The surface that the binder covers on its target, an OsmC family peroxiredoxin from a Candidatus Bathyarchaeota archaeon, is mostly helical and mixes aromatic, aliphatic and charged side chains. The binder is a minibinder of 84 residues. All structures and binding outcomes described here come from computation, and none has been measured.

Target sequence: MDGGNQFLAEKIFVYRSKVNWKKEKIGILVFEEKPEIVFTIPKEFGGEENFLTPEDLFLASINACVLTSFLYFSKIFQLKILSYTSTAEGTIKKVGEPYVFTEVNIKPIIEVETKEEKEKAVKVMETAKKHCVVSKSVEGKVNVIIQPTIRIRGE

Starting binder sequence: SAAAEFADFRETILMMLPGILKQAKKAQAAGESAEVRAEIEQMLDMALGMIDDFAQEKGNTPSVRALRRTWEERRKEILDTLDQ

Here is the predicted structure of the unmutated complex.
Amino acid sequence: MDGGNQFLAEKIFVYRSKVNWKKEKIGILVFEEKPEIVFTIPKEFGGEENFLTPEDLFLASINACVLTSFLYFSKIFQLKILSYTSTAEGTIKKVGEPYVFTEVNIKPIIEVETKEEKEKAVKVMETAKKHCVVSKSVEGKVNVIIQPTIRIRGE
Amino acid sequence: SAAAEFADFRETILMMLPGILKQAKKAQAAGESAEVRAEIEQMLDMALGMIDDFAQEKGNTPSVRALRRTWEERRKEILDTLDQ
Repeated sequence: MDGGNQFLAEKIFVYRSKVNWKKEKIGILVFEEKPEIVFTIPKEFGGEENFLTPEDLFLASINACVLTSFLYFSKIFQLKILSYTSTAEGTIKKVGEPYVFTEVNIKPIIEVETKEEKEKAVKVMETAKKHCVVSKSVEGKVNVIIQPTIRIRGE
Repeated sequence: SAAAEFADFRETILMMLPGILKQAKKAQAAGESAEVRAEIEQMLDMALGMIDDFAQEKGNTPSVRALRRTWEERRKEILDTLDQ
């Protein structure tokens, strides 16, 4: 190619999911060779309690993506961590007619052994934030805020 | 400043190299070069993508181009080693 600015070849990945209606307001998400997920509509919209909802799955996908991106770069940067826990909150507001997510707040708590690992973890998290596929996919529509706390063991 | 921003970015890119090298050497020593080659190449290409993103957002300066060339040279060396 004569353009001179071919940096990387394009790779395309395809993900698939299937949903089956079970009964009433209950559906089942089916993924090939993976656990099924039973879900319903949120309780505030008339759904049954104790089921996951599409809103839970959306929020969880972003929360999980931050962890997987962090682990990917942790391996590259040779960061060792002792633990990782994260809570996430999603805010849904009525904008026009539909309710939509406007904000997702993710609060990782990361424990490391040493001060040197803490400094590296800050850099790893900064890098992971910029390259999380799911949060990047909603950029400009949902304000995804990631607020990590990095602790050294015993402090 | 623009210079401080590039310096920090360059440091981040170069910090990725030791970990990639360690993984490649471990795989070669274990006779697993073919099994991990795609993963190592993906890591090396991730860094190139980060450099390309920086160039698009902040400018494709001579310093950015030099960093890209340096990384491409290291990429070639590492992959050639795995292909031996």

At the start, the binder's helix 1 lies against target Lys75, Ile76, Phe77 and Lys123, while helix 2 meets Tyr72, Phe73, Lys75, Ile76, Thr127 and His131. Each design introduces mutations into the running best, initially the starting binder, and is compared with it.

The first design, Ser63Asp, changes a serine in helix 3 that has no lasting contact with the target. Predicted binding is unchanged. The aspartate also stays clear of the target, so its negative charge probably has nothing there to attract or repel. The starting binder remains the running best.

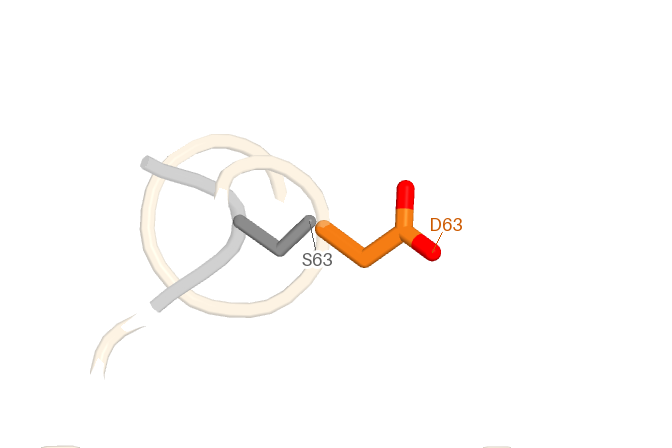
Ser63Asp is shown with no target residue near enough to draw; in the close-ups, the old side chain is gray, the new one orange and target residues blue. In every panel, a dashed line is a polar contact in that particular model; the text counts only contacts that most of the models share.

Gly19Val adds a branched side chain in helix 1, where the glycine grazes target Ile76 and Gln78. This is a far poorer predicted binder, and it is set aside. The complex can no longer be modelled with confidence. Glycine lets a helix approach another surface very closely, and valine may simply not fit in the gap.

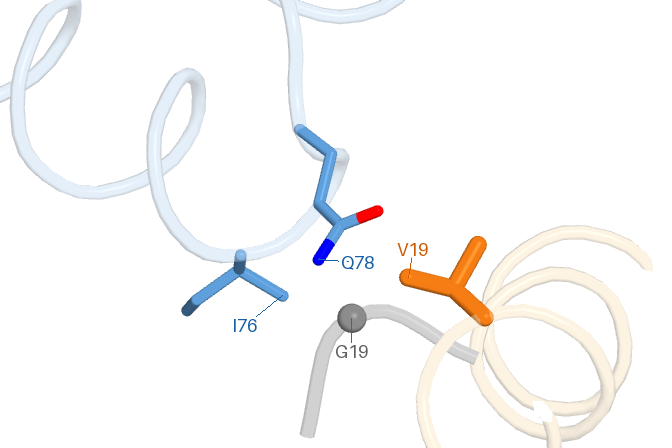
Gly19Val is shown with target Ile76 and Gln78.

Glu72Leu swaps an acid for a hydrophobic residue in helix 3, where the glutamate lies away from the target. The mutation makes no appreciable difference to predicted binding and is not kept. The leucine finds no partner on the target either, so there is presumably no new interface to bury.

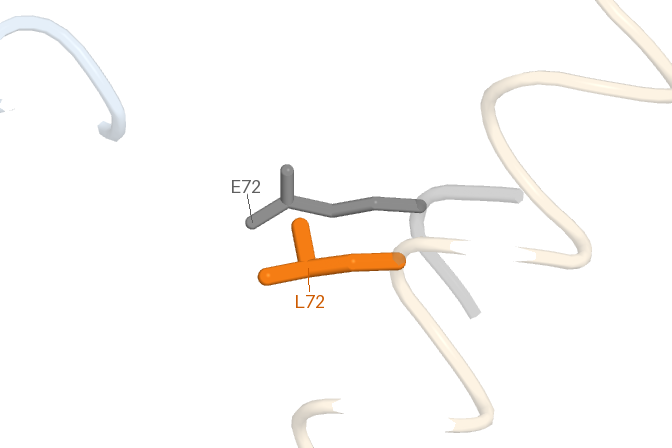
Glu72Leu is shown with no target residue within drawing range.

Leu48Asp makes the opposite kind of exchange in helix 2, at a leucine that does not consistently touch the target. Predicted binding stays about the same, as does the running best. The aspartate forms no persistent contact, which suggests that a position can lie on an interface helix without contributing to the interface.

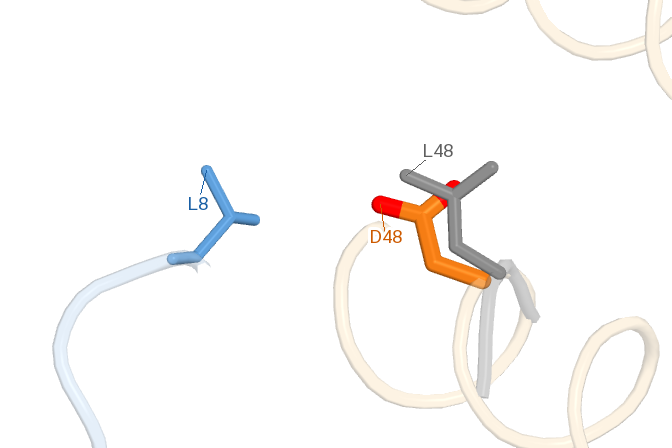
Leu48Asp is shown with target Leu8.

Gln42Arg, also in helix 2, replaces a glutamine that brushes target Tyr72. The design is neither a better nor a poorer predicted binder and is not adopted. The arginine comes near target Lys11, another positive charge. Any repulsion seems to matter little, perhaps because both side chains are flexible and water can screen them.

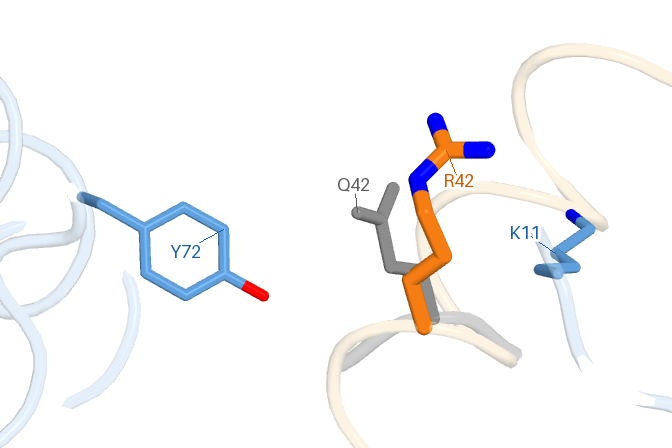
Gln42Arg is shown with target Lys11 and Tyr72.

Pro18Ala removes a proline from helix 1, where it makes glancing contact with target Gln78. The mutation is predicted to improve binding greatly, and this design becomes the running best. The alanine itself does not engage the target, but residues further along the helix gain contacts. Binder Lys22 now rests against Gln78. Binder Gln23 gives up its packing against target Lys75, forms a hydrogen bond to that residue's backbone and also meets Gln78. Proline lacks the amide hydrogen needed for helical hydrogen bonding and tends to bend a helix, so alanine probably allows a more regular helix that presents these side chains better.

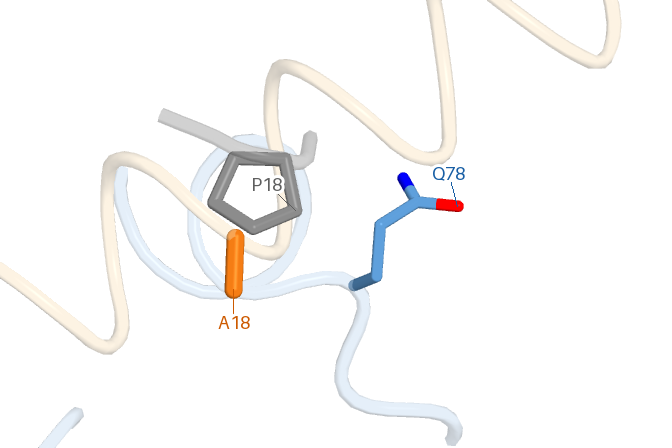
Pro18Ala is shown with target Gln78.

Gly19Tyr puts an aromatic ring next to the new alanine, at a glycine that now lightly touches target Ile76, Phe77 and Gln78. Predicted binding is sharply reduced, and the glycine stays. No reliable arrangement of the two proteins emerges. Valine and tyrosine differ in shape but share an outcome, so the simplest explanation is a lack of room.

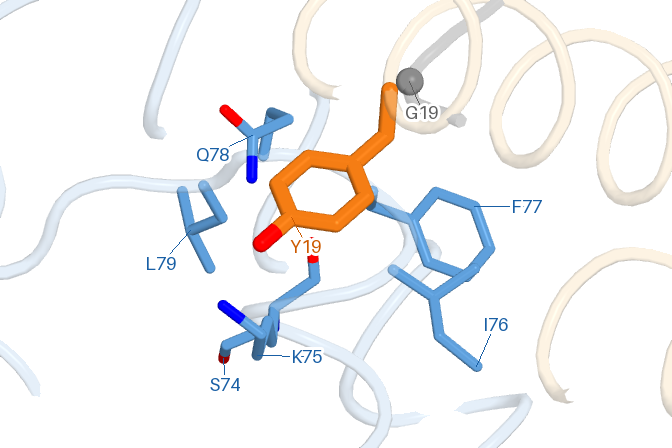
Gly19Tyr is laid onto the earlier design's pose, with target Ser74, Lys75, Ile76, Phe77, Gln78 and Leu79.

Glu11Ile/Met16Arg changes two residues in helix 1. In the running best, Glu11 lies along target Lys123 and forms a salt bridge with it, while Met16 nestles against target Phe73, Ile76 and Phe77. The pair is predicted to impair binding severely and is discarded. The binder's placement becomes too uncertain to assign contacts. Isoleucine cannot form the salt bridge, and arginine would bring a charge into a hydrophobic patch, but the loss cannot be pinned on either alone.

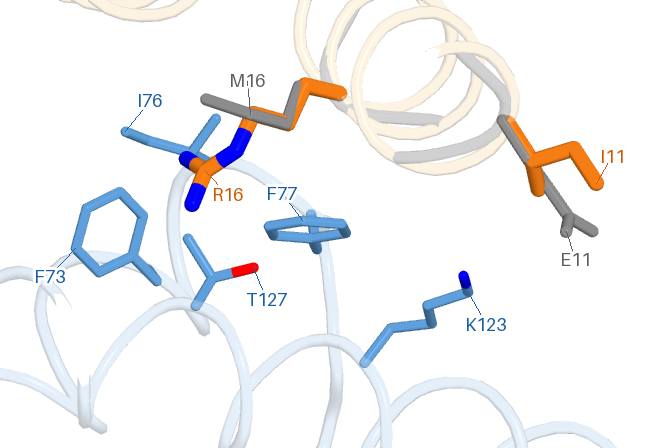
Glu11Ile/Met16Arg is laid onto the earlier design's pose, with target Phe73, Ile76, Phe77, Lys123 and Thr127.

Glu11Asp/Ile20Val shortens two side chains in helix 1 by one carbon each: the glutamate paired with target Lys123 and an isoleucine that sits against target Ile76. The result is a poorer predicted binder, and neither mutation is retained. Asp11 loses hold of the lysine, and Val20 only just reaches Ile76. Both keep their chemical character, so the likely problem is reach, at one position or both.

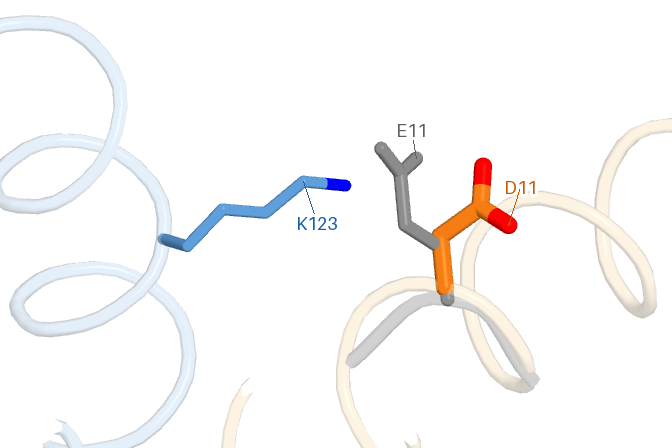
Glu11Asp is shown with target Lys123.

Glu11Tyr/Thr12Ile alters the same partner of Lys123 together with its neighbor, a threonine that lies against target Phe77. Predicted binding is reduced, and the running best stands. Tyr11 still touches Lys123 and Ile12 still touches Phe77, but the salt bridge from position 11 is gone. Binder Asp8 also loses its bridge to Lys123 and no longer lies near target Glu126, and binder Lys22 leaves Gln78. Nonpolar contact may be a poor substitute for the charge pairs, although the two mutations cannot be judged separately.

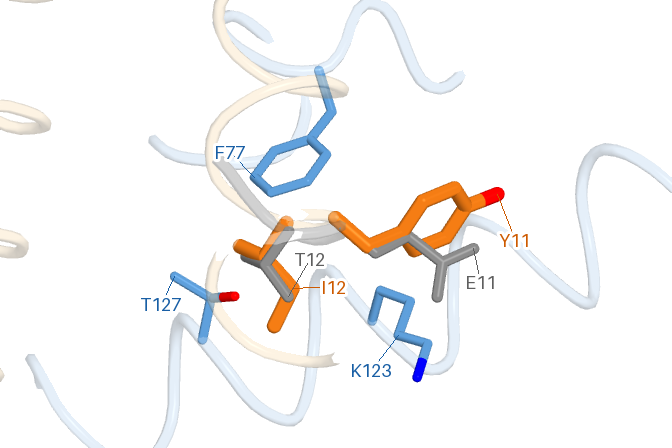
Glu11Tyr/Thr12Ile is shown with target Phe77, Lys123 and Thr127.

Glu39Leu acts on helix 2, where the glutamate both lies against target Lys75 and forms a salt bridge with it. The mutation is predicted to impair binding and is dropped. Leucine only skims the lysine, and binder Glu11 loses its packing against Lys123 as well. Glutamate probably suits this site because it can meet both the lysine's hydrocarbon stem and its charged tip.

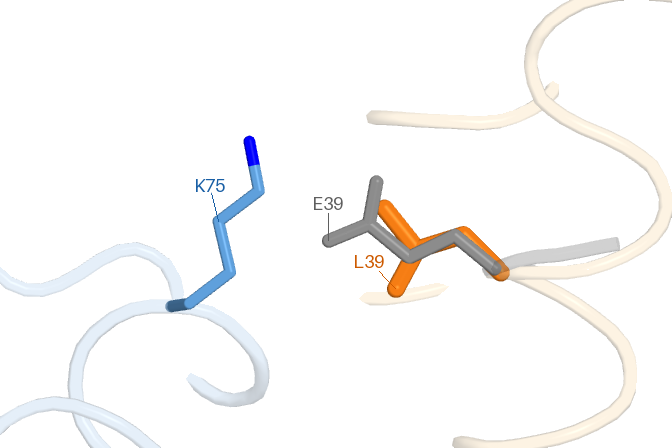
Glu39Leu is shown with target Lys75.

Lys22Phe/Met50Gly involves both interface helices. Lys22 in helix 1 rests on target Gln78, and Met50 in helix 2 covers target Thr127 and His131. Predicted binding falls steeply, so both original residues stay. The model cannot settle on a convincing complex. Glycine removes the methionine's packing and tends to destabilize helices, while phenylalanine sets a rigid ring beside a polar residue, and either could be responsible.

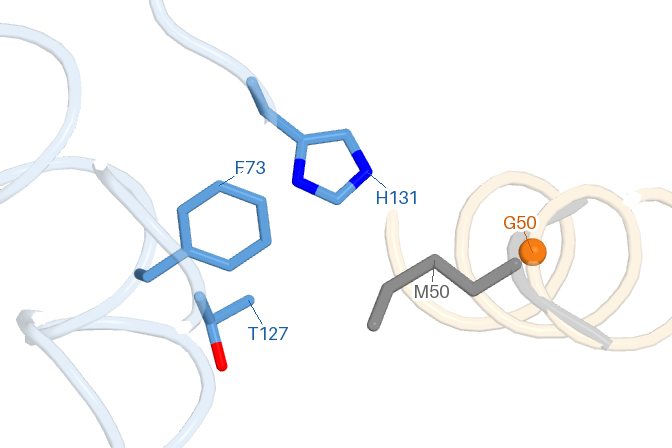
Met50Gly is laid onto the earlier design's pose, with target Phe73, Thr127 and His131.

Asp8Leu removes a charge in helix 1 that has mixed surroundings, since the aspartate forms a salt bridge with target Lys123 but also lies near the negative target Glu126. This design is a poorer predicted binder and is not carried forward. The leucine makes only marginal contact with Lys123. The attraction to the lysine appears to outweigh any repulsion from the glutamate.

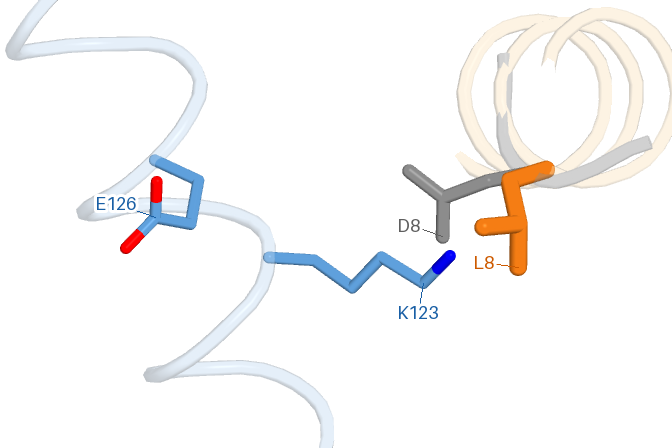
Asp8Leu is shown with target Lys123 and Glu126.

Ile20Phe/Glu39Tyr places aromatic rings at two neighboring sites, replacing the helix 1 isoleucine that meets target Ile76 and the helix 2 glutamate paired with target Lys75. Predicted binding is greatly reduced, and the pair is rejected. The modelled complex is too uncertain to interpret. Losing the salt bridge would fit the result with Glu39Leu, and the bulky rings may add crowding, but the share of each mutation is unknown.

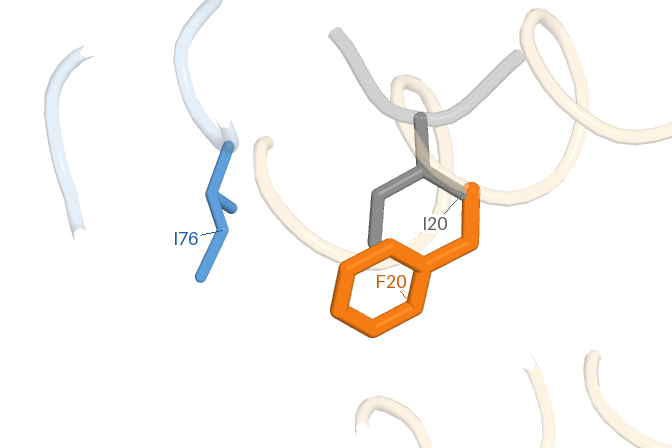
Ile20Phe is shown with target Ile76.

Met43Ile/Met46Tyr replaces two methionines in helix 2. Met43 lies across target Lys75 and Ile76, and Met46 across target Tyr72 and Phe73. The outcome is a much poorer predicted binder, so the methionines remain. Here the binder has no dependable position on the target. Methionine is unbranched and can bend to follow an uneven surface, which the branched isoleucine, the rigid tyrosine or both may be unable to do.

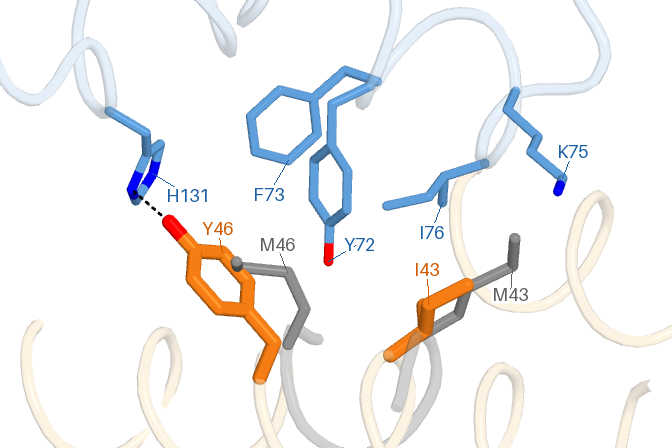
Met43Ile/Met46Tyr is shown with target Tyr72, Phe73, Lys75, Ile76 and His131.

Gln23Tyr/Ser63Asp combines mutations in helices 1 and 3. Gln23 forms a hydrogen bond to the backbone of target Lys75 and touches target Gln78, whereas Ser63 lies away from the target. Predicted binding is improved, and both mutations enter the running best. Tyr23 gives up the hydrogen bond but lies against both Lys75 and Gln78, and binder Lys26 gains a hydrogen bond to Gln78. Asp63 still has no target partner and made no difference on its own in the starting binder, so the tyrosine is the likely source of the gain. Its broad ring may cover the stems of these two long side chains better than glutamine can.

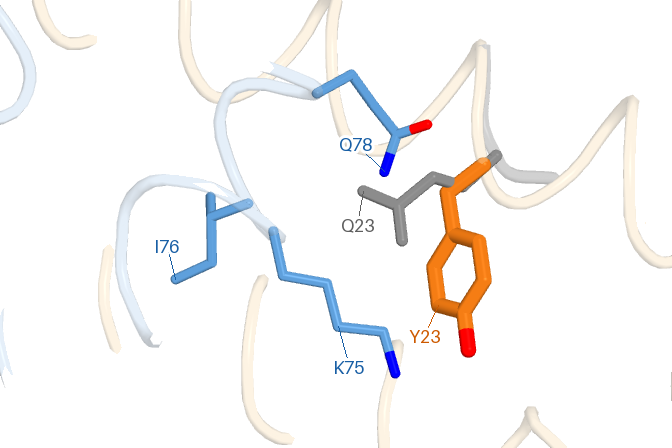
Gln23Tyr is shown with target Lys75, Ile76 and Gln78.

Gln56Lys adds a positive charge in helix 2, at a glutamine with no regular partner on the target. Predicted binding is essentially unaffected, and the mutation is left out. The lysine makes no stable contact either, and is probably too distant for its charge to matter.

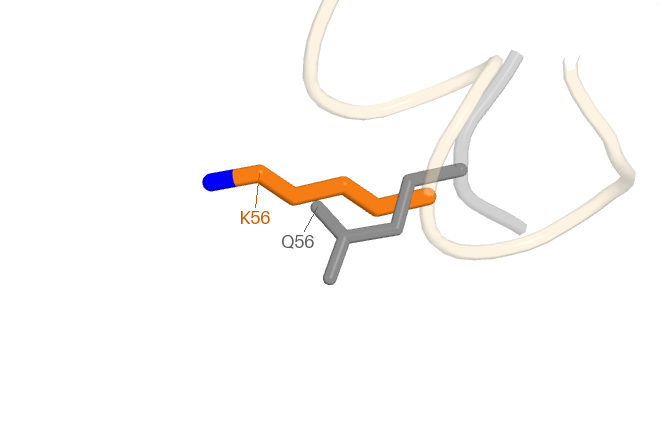
Gln56Lys is shown with no target residue close enough to include.

Lys26Ser shortens the helix 1 residue that has just gained a hydrogen bond to target Gln78. The design is about as good a predicted binder as the running best, which keeps its lysine. Serine does not maintain contact with the target, so the hydrogen bond seems to contribute little. An exposed bond at the rim of an interface competes with water, which may explain why it is dispensable.

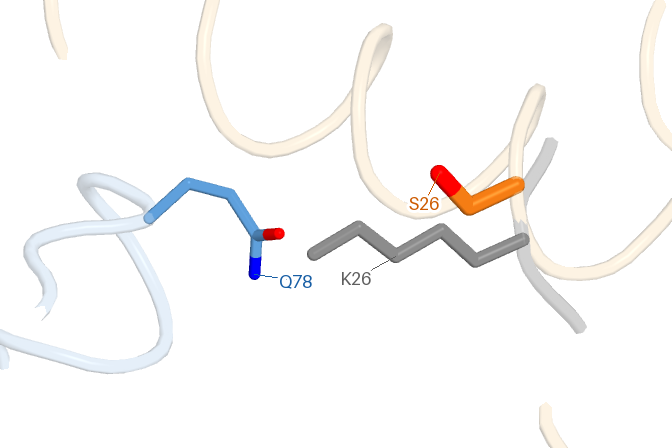
Lys26Ser is shown with target Gln78.

Trp71Tyr substitutes a smaller aromatic residue in helix 3, where the tryptophan does not engage the target. Predicted binding is unchanged, and the tryptophan is retained. The tyrosine likewise stays out of the interface, consistent with helix 3 having little direct role there.

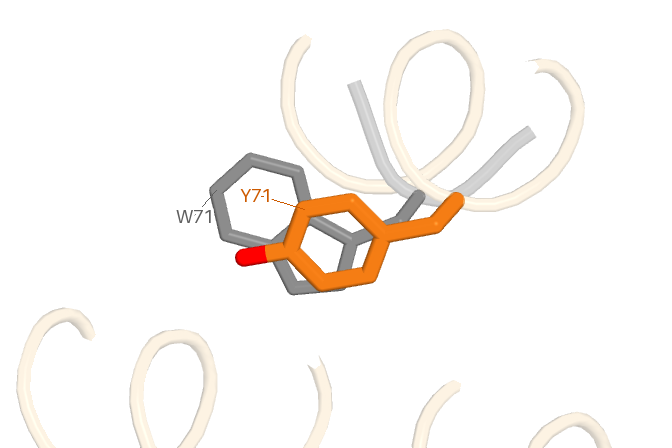
Trp71Tyr is shown with no target residue near enough to appear.

The best design overall is Pro18Ala/Gln23Tyr/Ser63Asp. It is a far better predicted binder than the starting sequence, and its interface is modelled with confidence.

Final binder sequence: SAAAEFADFRETILMMLAGILKYAKKAQAAGESAEVRAEIEQMLDMALGMIDDFAQEKGNTPDVRALRRTWEERRKEILDTLDQ

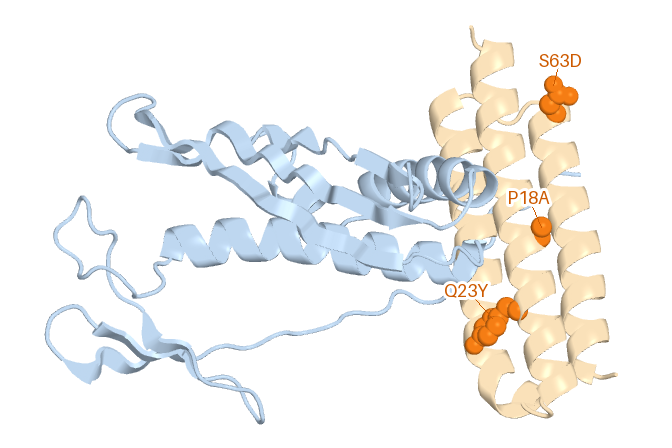
The whole final complex is shown with the target in pale blue, the binder in pale orange and the side chains that differ from the start as orange spheres.

Against this target, the predictions favor a hydrophobic center flanked by charge pairs. Binder Thr12, Met15, Met16 and Ile20 together cover target Phe73, Ile76 and Phe77, while Met43, Met46 and Met50 extend the packing to Tyr72, Lys75, Thr127 and His131. These positions appear to suit mostly nonpolar side chains of their present size, with flexible methionine prominent. The evidence comes from paired mutations, however, and Met15 is untested. At the flanks, acids are favored: binder Asp8 and Glu11 for target Lys123, and binder Glu39 for target Lys75. The case is clearest at positions 8 and 39, where a single leucine substitution reduces predicted binding.

Near target Gln78, the predictions favor helix-forming alanine at binder position 18, glycine at 19 and probably tyrosine at 23. They argue against proline at 18, bulk at 19 and the removal of the acids, and, less certainly, against charge, rigid rings or shortened side chains in the hydrophobic center. The mutations at binder positions 26, 42, 48 and 56 and in helix 3 offer no predicted gain on their own.